# Editing a nanobody against an NFACT RNA-binding domain

The starting design was a 124-residue nanobody directed at an NFACT RNA-binding domain-containing protein from a viral metagenome. Every structure and outcome here was computed, and none rests on a binding measurement.

Target sequence: MKIEKKHIPSLKQDIDFNIGQNAQDNFDIIDISQPTDIWFHLQGTSSCHVIAIIPENMKLDKKQKKQIITQGALICKQNSKAKSQQNVNIIYSEIQNIEKTTIPGQVIVHQQKTICI

Starting nanobody: QVQLVESGGGLVQTGDSLRLSCAASGRTSGLNIMGWFRQAPGKERELVAAIRLLSGTTYYADFAKGRFTISRDNAKNMLYLRMSSLKPEDTAVYYCAAANIYGEGIDASAFRYWGQGTQVTVSS

Predicted structure:
Amino acid sequence: MKIEKKHIPSLKQDIDFNIGQNAQDNFDIIDISQPTDIWFHLQGTSSCHVIAIIPENMKLDKKQKKQIITQGALICKQNSKAKSQQNVNIIYSEIQNIEKTTIPGQVIVHQQKTICI
Amino acid sequence: QVQLVESGGGLVQTGDSLRLSCAASGRTSGLNIMGWFRQAPGKERELVAAIRLLSGTTYYADFAKGRFTISRDNAKNMLYLRMSSLKPEDTAVYYCAAANIYGEGIDASAFRYWGQGTQVTVSS
């Protein structure tokens, strides 16, 4: 697993992002995550999993959440084959909406949202 | 709240072709894969074919390769299975199924939405 720390201006603190390095590692970072942590993946193609680690008991306003989502999506894109492309669609969802299958790295996503970067 | 409705089943003869259709309705915007499964009497349900809705990537069971073609019409929320060179062993109830799955490969147990099935009977 790789970890990137990003400063979130509206939060005035850093958020850690865990990045899976292979199919099994993508499962391992899910297993250590909380239900409200935010999972990221490229839409429609294979990619690493990225998980924003949300500190417990932290209430996020809309601006803070948007900044965290934007950083997680950028990290996901930068660590993918699409890093040099424009207008890349990234899906995101809370970990509680993610269910592992029997195939390493493969998940069912029960709810998702999309951001374009 | 996804509904899947199959049609196009029936009685055909060995060597015939048949096209199955599946209409998807409800909250379909979260689905990214659809497929066809079949269940013959006394057998377990098995994957026939699946398709990634966005990329068009297809997956086929070995018995279906060369004889069956899966396709979709995203604008109409329709899934199709064209079956050709039908054999008596293709006799089964055929089910449409759907899911939202990220990662390569197919885990048949990960499909969450199912139709009621349509009977296909191939006589000798």
């Amino acid at each position: 697993m790789k970890i990137e720390k990003k400063h979130i201006p509206s939060l005035k603190q850093d958020i850690d992002f865990n990045i899976g390095q292979n199919a099994q590692d993508n499962f391992d970072i899910i297993d250590i995550s909380q239900p409200t942590d935010i999972w990221f993946h490229l839409q429609g193609t294979s990619s690493c999993h990225v998980i924003a680690i949300i500190p417990e008991n932290m209430k996020l306003d809309k601006k803070q959440k948007k900044q965290i989502i934007t950083q997680g999506a950028l990290i996901c894109k930068q660590n993918s084959k699409a890093k040099s492309q424009q207008n890349v669609n990234i899906i995101y969802s809370e970990i509680q909406n993610i269910e592992k299958t029997t195939i390493p790295g493969q998940v069912i996503v029960h709810q998702q949202k999309t951001i374009c970067i | 709240q996804v509904q899947l409705v199959e049609s196009g089943g029936g009685l055909v003869q060995t060597g015939d072709s048949l096209r199955l259709s599946c209409a998807a309705s409800g909250r379909t915007s979260g689905l990214n894969i659809m497929g066809w499964f079949r269940q013959a009497p006394g057998k377990e349900r098995e994957l026939v074919a699946a398709i990634r809705l966005l990329s068009g990537t297809t997956y086929y069971a070995d018995f279906a390769k060369g004889r069956f073609t899966i396709s979709r019409d995203n604008a109409k929320n329709m899934l199709y299975l064209r079956m050709s060179s039908l054999k008596p062993e293709d006799t089964a109830v055929y089910y449409c199924a759907a899911a939202n799955i990220y990662g390569e490969g197919i885990d048949a147990s990960a499909f969450r939405y199912w139709g009621q099935g349509t009977q296909v009977t191939v006589s000798s």

Residues are numbered sequentially along each chain, without an antibody numbering scheme.

The nanobody sat on the target through CDR3, its third antigen-binding loop. Its N100 and Y102 paired backbone to backbone with the target's strand residues V109 and V107, and both hydrogen-bonded to the target's Q112. The Y102 ring lay against the target's W39, H41, I91 and V109. The binder's I101 touched the target's Q106, which also formed hydrogen bonds with the backbone of the binder's G103, E104 and G105.

Further along CDR3, D107 nestled against the target's T101–I103 loop, A110 rested on the target's T101 and I108, and R112 made a salt bridge with the target's E99. Each variant was built from the current lead, the best design up to that point, beginning with this one.

## G103→S, I106→Y and R112→A

As a result of G103→S, I106→Y and R112→A, much of the predicted affinity was lost. The variant could not be placed on the target with confidence, and it was dropped. In the lead, G103 had bonded to the target's Q106, I106 had only grazed the target, and R112 had paired with its E99. Alanine cannot make that salt bridge, and serine is less flexible than glycine, but no single edit could be blamed.

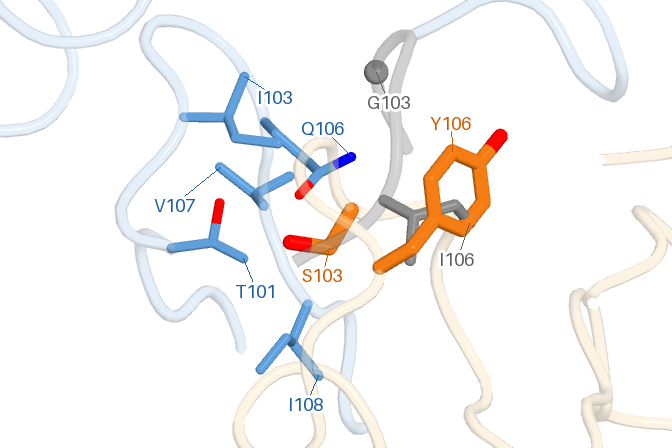
G103→S and I106→Y laid onto the earlier pose near the target's T101, I103 and Q106–I108, with old side chains gray, new ones orange and target residues blue. Each close-up shows one of several predicted models, with close polar atoms joined by dashes; the discussion ignores those that don't recur across predictions.

## A99→V

The model suggested that A99→V enhanced recognition of the target. Alanine at this CDR3 position had made no lasting contact, whereas valine reached the target's I108, and the binder's I101 now touched I108 too. The two extra methyl groups probably completed a small hydrophobic cluster around that strand residue. This variant became the current lead.

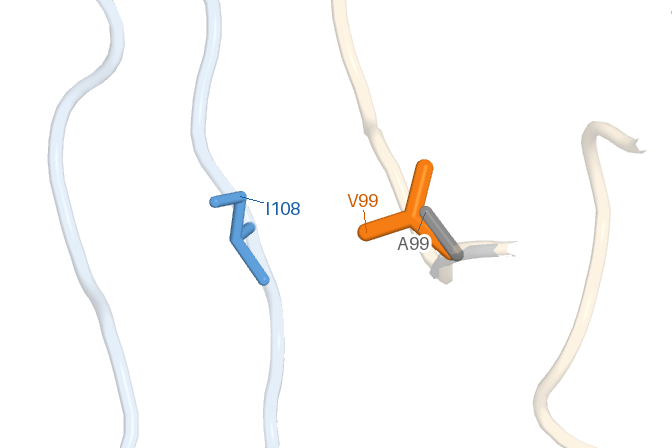
A99→V beside the target's I108.

## L54→P, G103→R and D107→E

Following L54→P, G103→R and D107→E, the target was predicted to be bound far worse than by the current lead. No reliable pose emerged, and the edits were discarded. L54, in CDR2, had merely brushed the target's G44, but G103 had bonded to the target's Q106 and D107 to both the backbone and side chain of its T102. A bulky arginine or a longer acid could have disturbed this close fit, though their effects were not separable.

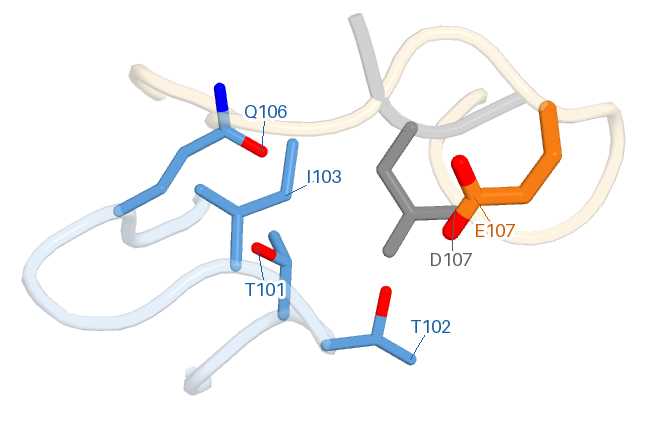
D107→E laid onto the earlier pose, with the target's T101, T102, I103 and Q106.

## R52→G and N100→D

R52→G with N100→D greatly weakened predicted binding, leaving no credible pose, so the lead stood. R52 in CDR2 had only skimmed the target's Q106, while N100 had bonded to the target's V109 backbone and Q112. Aspartate has asparagine's shape but adds a charge and cannot donate a side-chain hydrogen bond. That may have mattered, as may the loss of arginine's support within the nanobody.

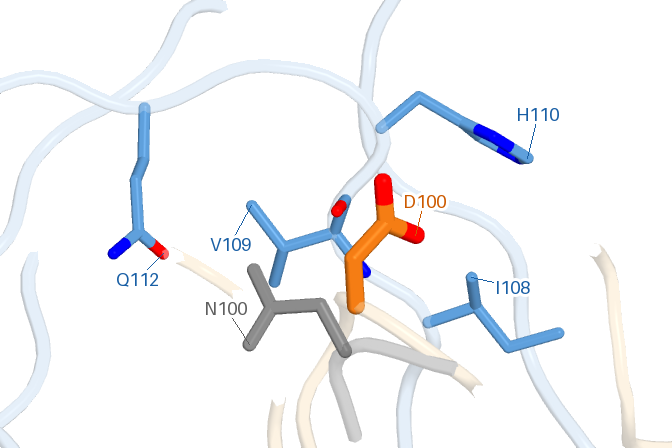
N100→D laid onto the earlier pose, with the target's I108, V109, H110 and Q112.

## I33→V and E104→D

Compared with the current lead, I33→V and E104→D produced tighter predicted binding, and both were carried forward. Position 33, in CDR1, had no persistent target contact with either residue. At 104, aspartate did what glutamate had been doing in the lead, hydrogen-bonding to the target's S46 and, through its backbone, to Q106. The contacts therefore did not explain the gain or show which edit supplied it.

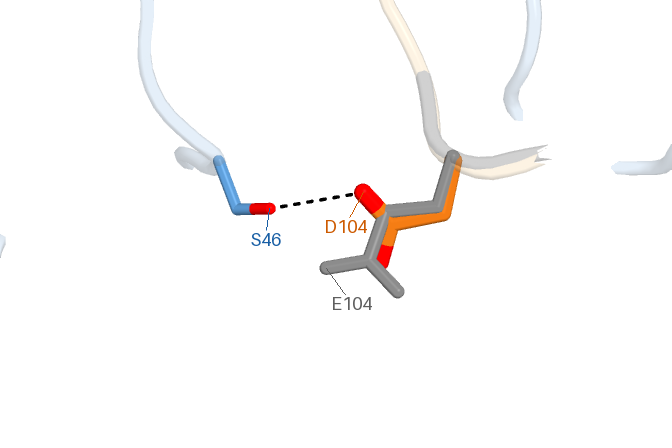
E104→D beside the target's S46.

## Y102→E, G103→M and D107→E

The binder with Y102→E, G103→M and D107→E was expected to bind far less avidly than the current lead. It had no trustworthy pose and was set aside. Glutamate replaced the ring that had covered the target's W39, H41, I91 and V109, putting a charge at a largely nonpolar patch. That was a plausible cause, but the edits also altered residues bonded to the target's Q106 and T102.

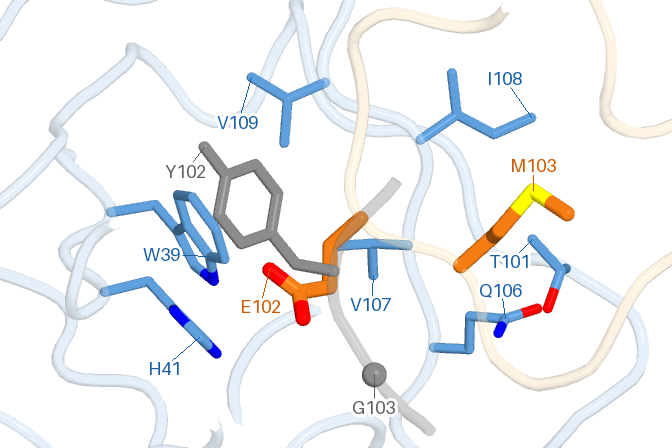
Y102→E and G103→M laid onto the earlier pose, with the target's W39, H41, T101 and Q106–V109.

## R112→Y

With R112→Y, predicted affinity toward the target was lost, and arginine was retained. In the lead it had paired with the target's E99 and lain against I108. Tyrosine gave up both contacts and leaned on the target's H110 instead. A neutral ring on histidine apparently did not replace what a long, positively charged side chain had provided.

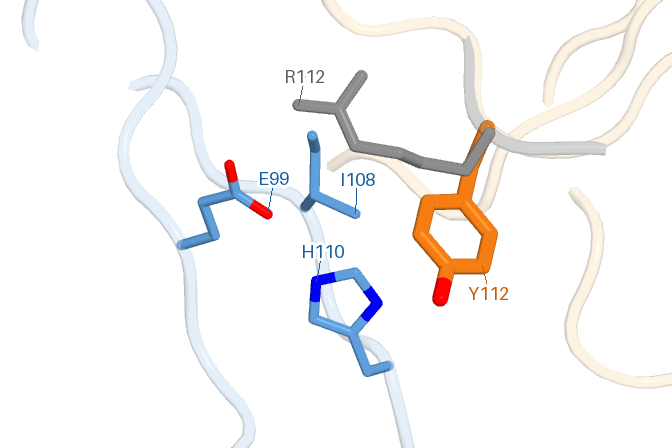
R112→Y with the target's E99, I108 and H110.

## D107→E and R112→A

The model indicated that D107→E with R112→A severely hindered recognition, and neither was kept. Glutamate still hydrogen-bonded to the target's T102 but no longer lay against T101 or I103. Alanine reached neither E99 nor I108 on the target.

The changes spread: the binder's I101 and A110 left the target's T101, and Y102 lost its bond to the target's Q112 while picking up Q43. This suggested that CDR3 had shifted, perhaps pushed by the longer acid, released by the missing salt bridge, or both.

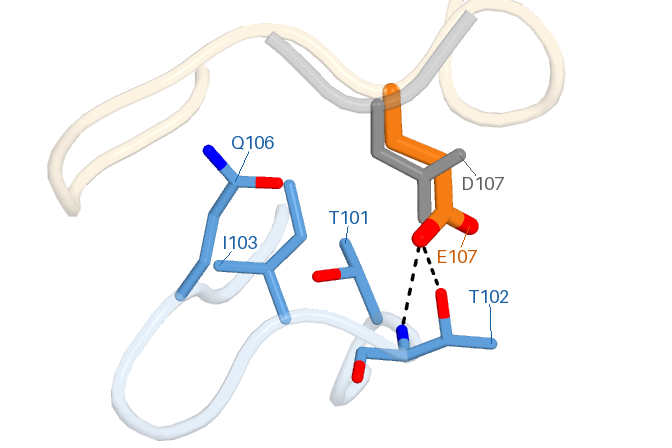
D107→E with the target's T101, T102, I103 and Q106.

## N100→K

After N100→K, the target was predicted to be bound much worse than by the current lead, which stayed in place. Lysine preserved the main-chain pairing with the target's V109. It lost asparagine's side-chain bond to the V109 backbone, its packing on V109 and its bond to Q112. As a lone edit, this showed that the side chain mattered, probably because a short amide fitted polar partners that a long amine overshot.

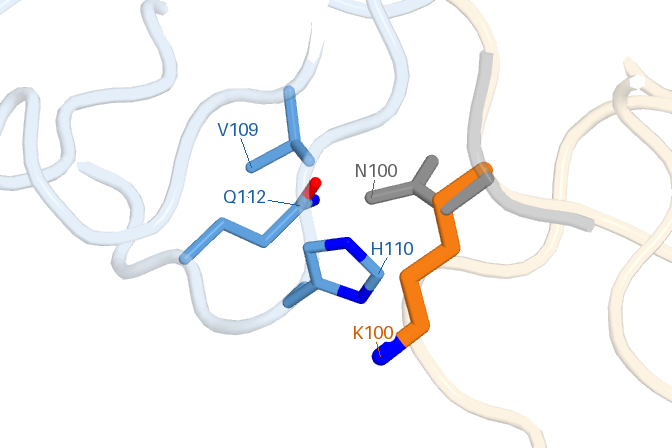
N100→K with the target's V109, H110 and Q112.

## N100→L, I101→R and Y102→R

Together, N100→L, I101→R and Y102→R sharply weakened computed binding. No convincing pose was found, and the variant was abandoned. Leucine could not reproduce the amide's bonds to the target's V109 and Q112. The arginines brought charge where I101 had touched the target's T101, Q106 and I108, and where Y102 had covered the patch around W39. Any of these mismatches might have been enough.

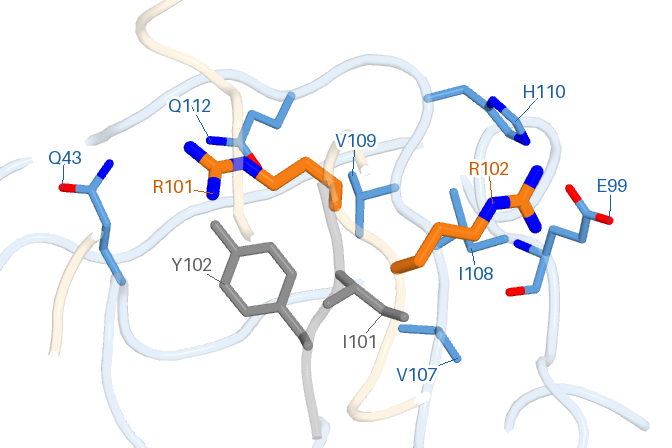
Y102→R and I101→R laid onto the earlier pose, with the target's Q43, E99, V107–H110 and Q112.

## R27→G and D104→N

Relative to the current lead, R27→G and D104→N gave about equivalent predicted binding, and they were not adopted. Position 27 in CDR1 had no regular target contact before or after. Asparagine at 104 kept the hydrogen bonds to the target's S46 and Q106. A serine hydroxyl can partner an amide or an acid, so the negative charge seemed dispensable.

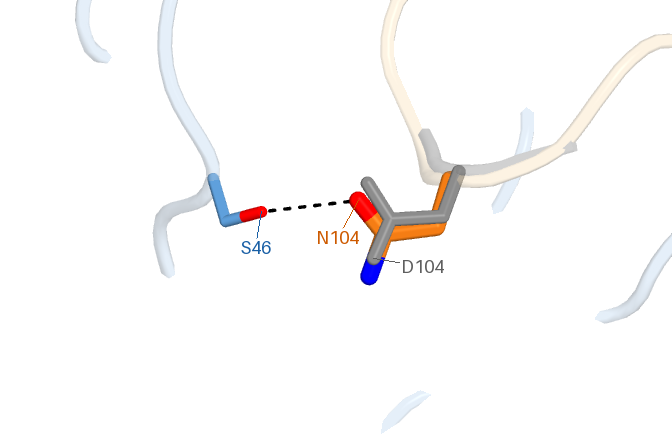
D104→N beside the target's S46.

## I101→F and Y102→F

The binder carrying I101→F and Y102→F was expected to bind much less avidly than the current lead, so it went no further. F101 touched the same target residues as isoleucine: T101, Q106 and I108. F102 kept the ring packing and backbone pairing but, lacking a hydroxyl, lost the bond to the target's Q112. Either that loss or an awkward fit of the larger residue at 101 could have contributed, and this variant alone could not distinguish them.

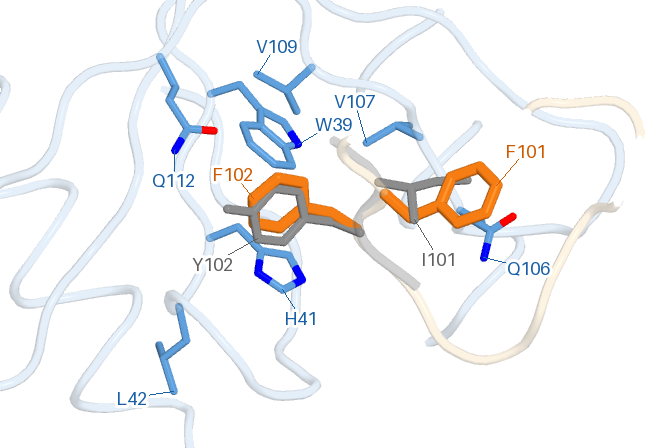
Y102→F and I101→F with the target's W39, H41, L42, Q106, V107, V109 and Q112.

## S109→L

As a result of S109→L, predicted affinity was essentially neither gained nor lost, and the lead was unchanged. Serine at this CDR3 position had been at the very edge of the target's T102, and leucine made no consistent contact. There seemed to be little interaction here to lose.

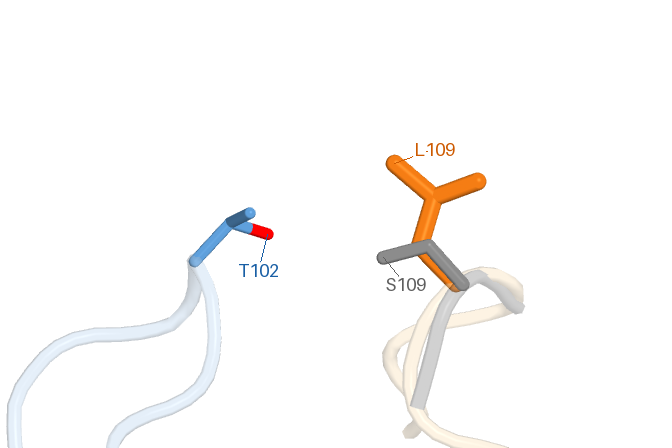
S109→L near the target's T102.

## I101→Y

The model suggested that I101→Y strongly hindered recognition, so isoleucine stayed. Tyrosine still touched the target's Q106 and I108 but lost T101. Both variants with an aromatic ring at 101 had now fared badly, although phenylalanine had kept the T101 contact. The likelier shared problem was shape, with a broad ring fitting poorly where a compact, branched side chain had sat.

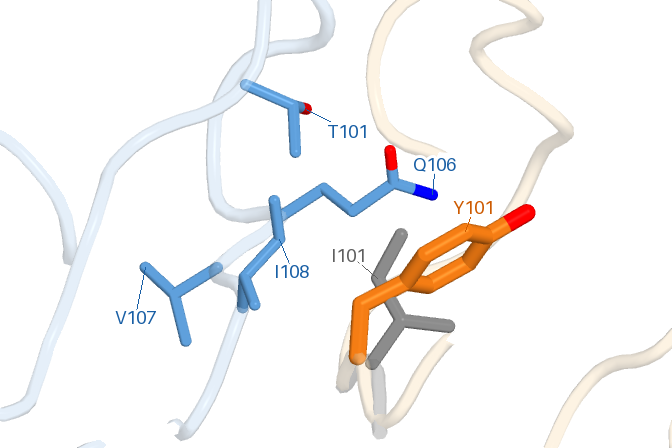
I101→Y with the target's T101, Q106, V107 and I108.

## G105→E

Following G105→E, the target was predicted to be bound far more poorly than by the current lead. The variant had no dependable pose and was rejected. Glycine's backbone had hydrogen-bonded to the target's Q106. Glycine allows close approaches and backbone angles that other residues resist, so glutamate may have crowded the target or distorted this part of CDR3.

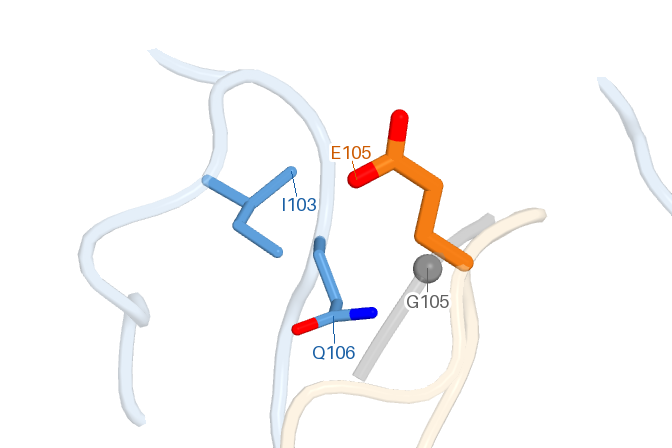
G105→E laid onto the earlier pose, with the target's I103 and Q106.

## L31→I, I106→L and S109→L

L31→I, I106→L and S109→L improved predicted binding, and this variant became the current lead. Position 31 in CDR1 still made no stable contact, L106 grazed the target's I103 and Q106 as isoleucine had, and L109 lost serine's faint touch on T102. The new interaction was a hydrogen bond from the backbone of the binder's D107 to the target's Q106, hinting that CDR3 had settled differently. S109→L had been neutral alone, which pointed to the other edits or to the combination.

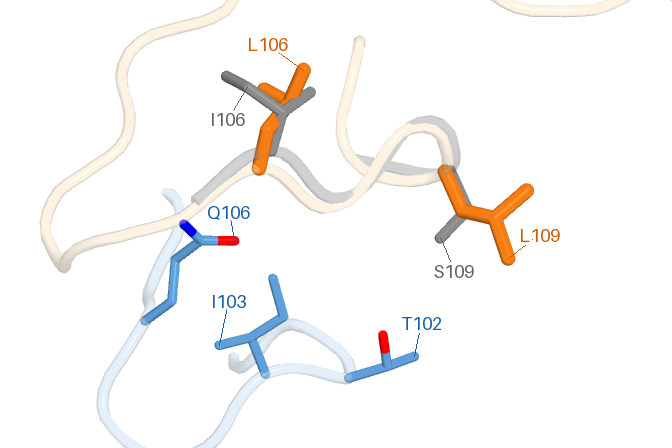
I106→L and S109→L with the target's T102, I103 and Q106.

## Y102→F and D104→E

Compared with the current lead, Y102→F and D104→E produced roughly equivalent predicted binding, and neither was taken up. F102 again kept its packing and backbone pairing while losing the bond to the target's Q112. E104 kept the bonds to the target's S46 and Q106. Unless the edits offset each other, the tyrosine hydroxyl mattered little, making I101→F the likelier cause of the earlier drop with two phenylalanines.

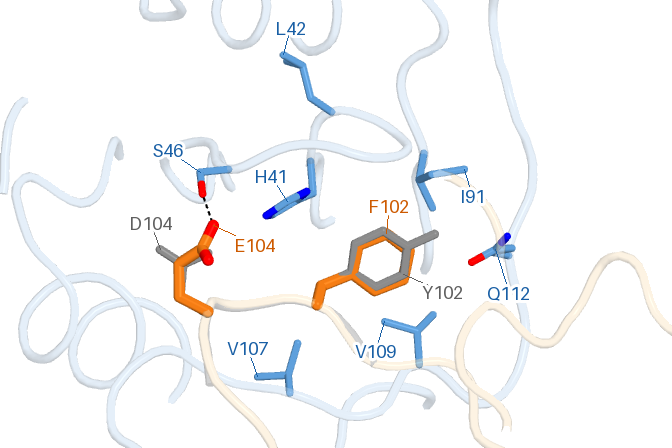
Y102→F and D104→E with the target's H41, L42, S46, I91, V107, V109 and Q112.

## The final design

The best design carried L31→I, I33→V, A99→V, E104→D, I106→L and S109→L. It was predicted to bind far better than the start, with a confidently modelled interface.

Final nanobody: QVQLVESGGGLVQTGDSLRLSCAASGRTSGINVMGWFRQAPGKERELVAAIRLLSGTTYYADFAKGRFTISRDNAKNMLYLRMSSLKPEDTAVYYCAAVNIYGDGLDALAFRYWGQGTQVTVSS

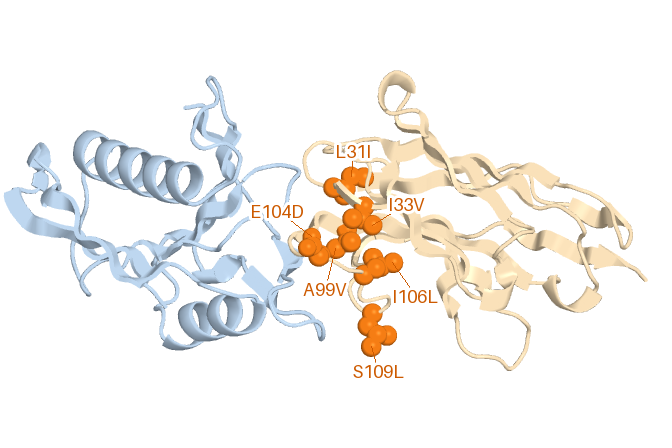
The final complex, with the target pale blue, the binder pale orange and side chains that differ from the start as orange spheres.

## What this target wants from a binder

The predictions favored a CDR3 that paired with the target's V107–V109 strand and offered backbone hydrogen bonds to its Q106. On the binder, they favored valine at 99 against the target's I108, asparagine at 100 for V109 and Q112, isoleucine at 101 against T101 and Q106, and an aromatic ring at 102 over W39, H41, I91 and V109. The binder's 104 accepted an acid or a short amide facing the target's S46.

The best designs also kept the binder's glycines at 103 and 105, D107 against the target's T101–I103 loop, A110 on its T101 and I108, and R112 opposite its E99. Of these, only G105 and R112 were tested alone, and A110 was never varied.

The predictions disfavored lysine at the binder's 100, rings at 101, glutamate at 105 and removal of the arginine at 112. Variants with a charge at 102, a side chain at 103 or a longer acid at 107 also fared badly, though always alongside other edits. The modelled gains came from modest edits around the central contacts that left those contacts in place.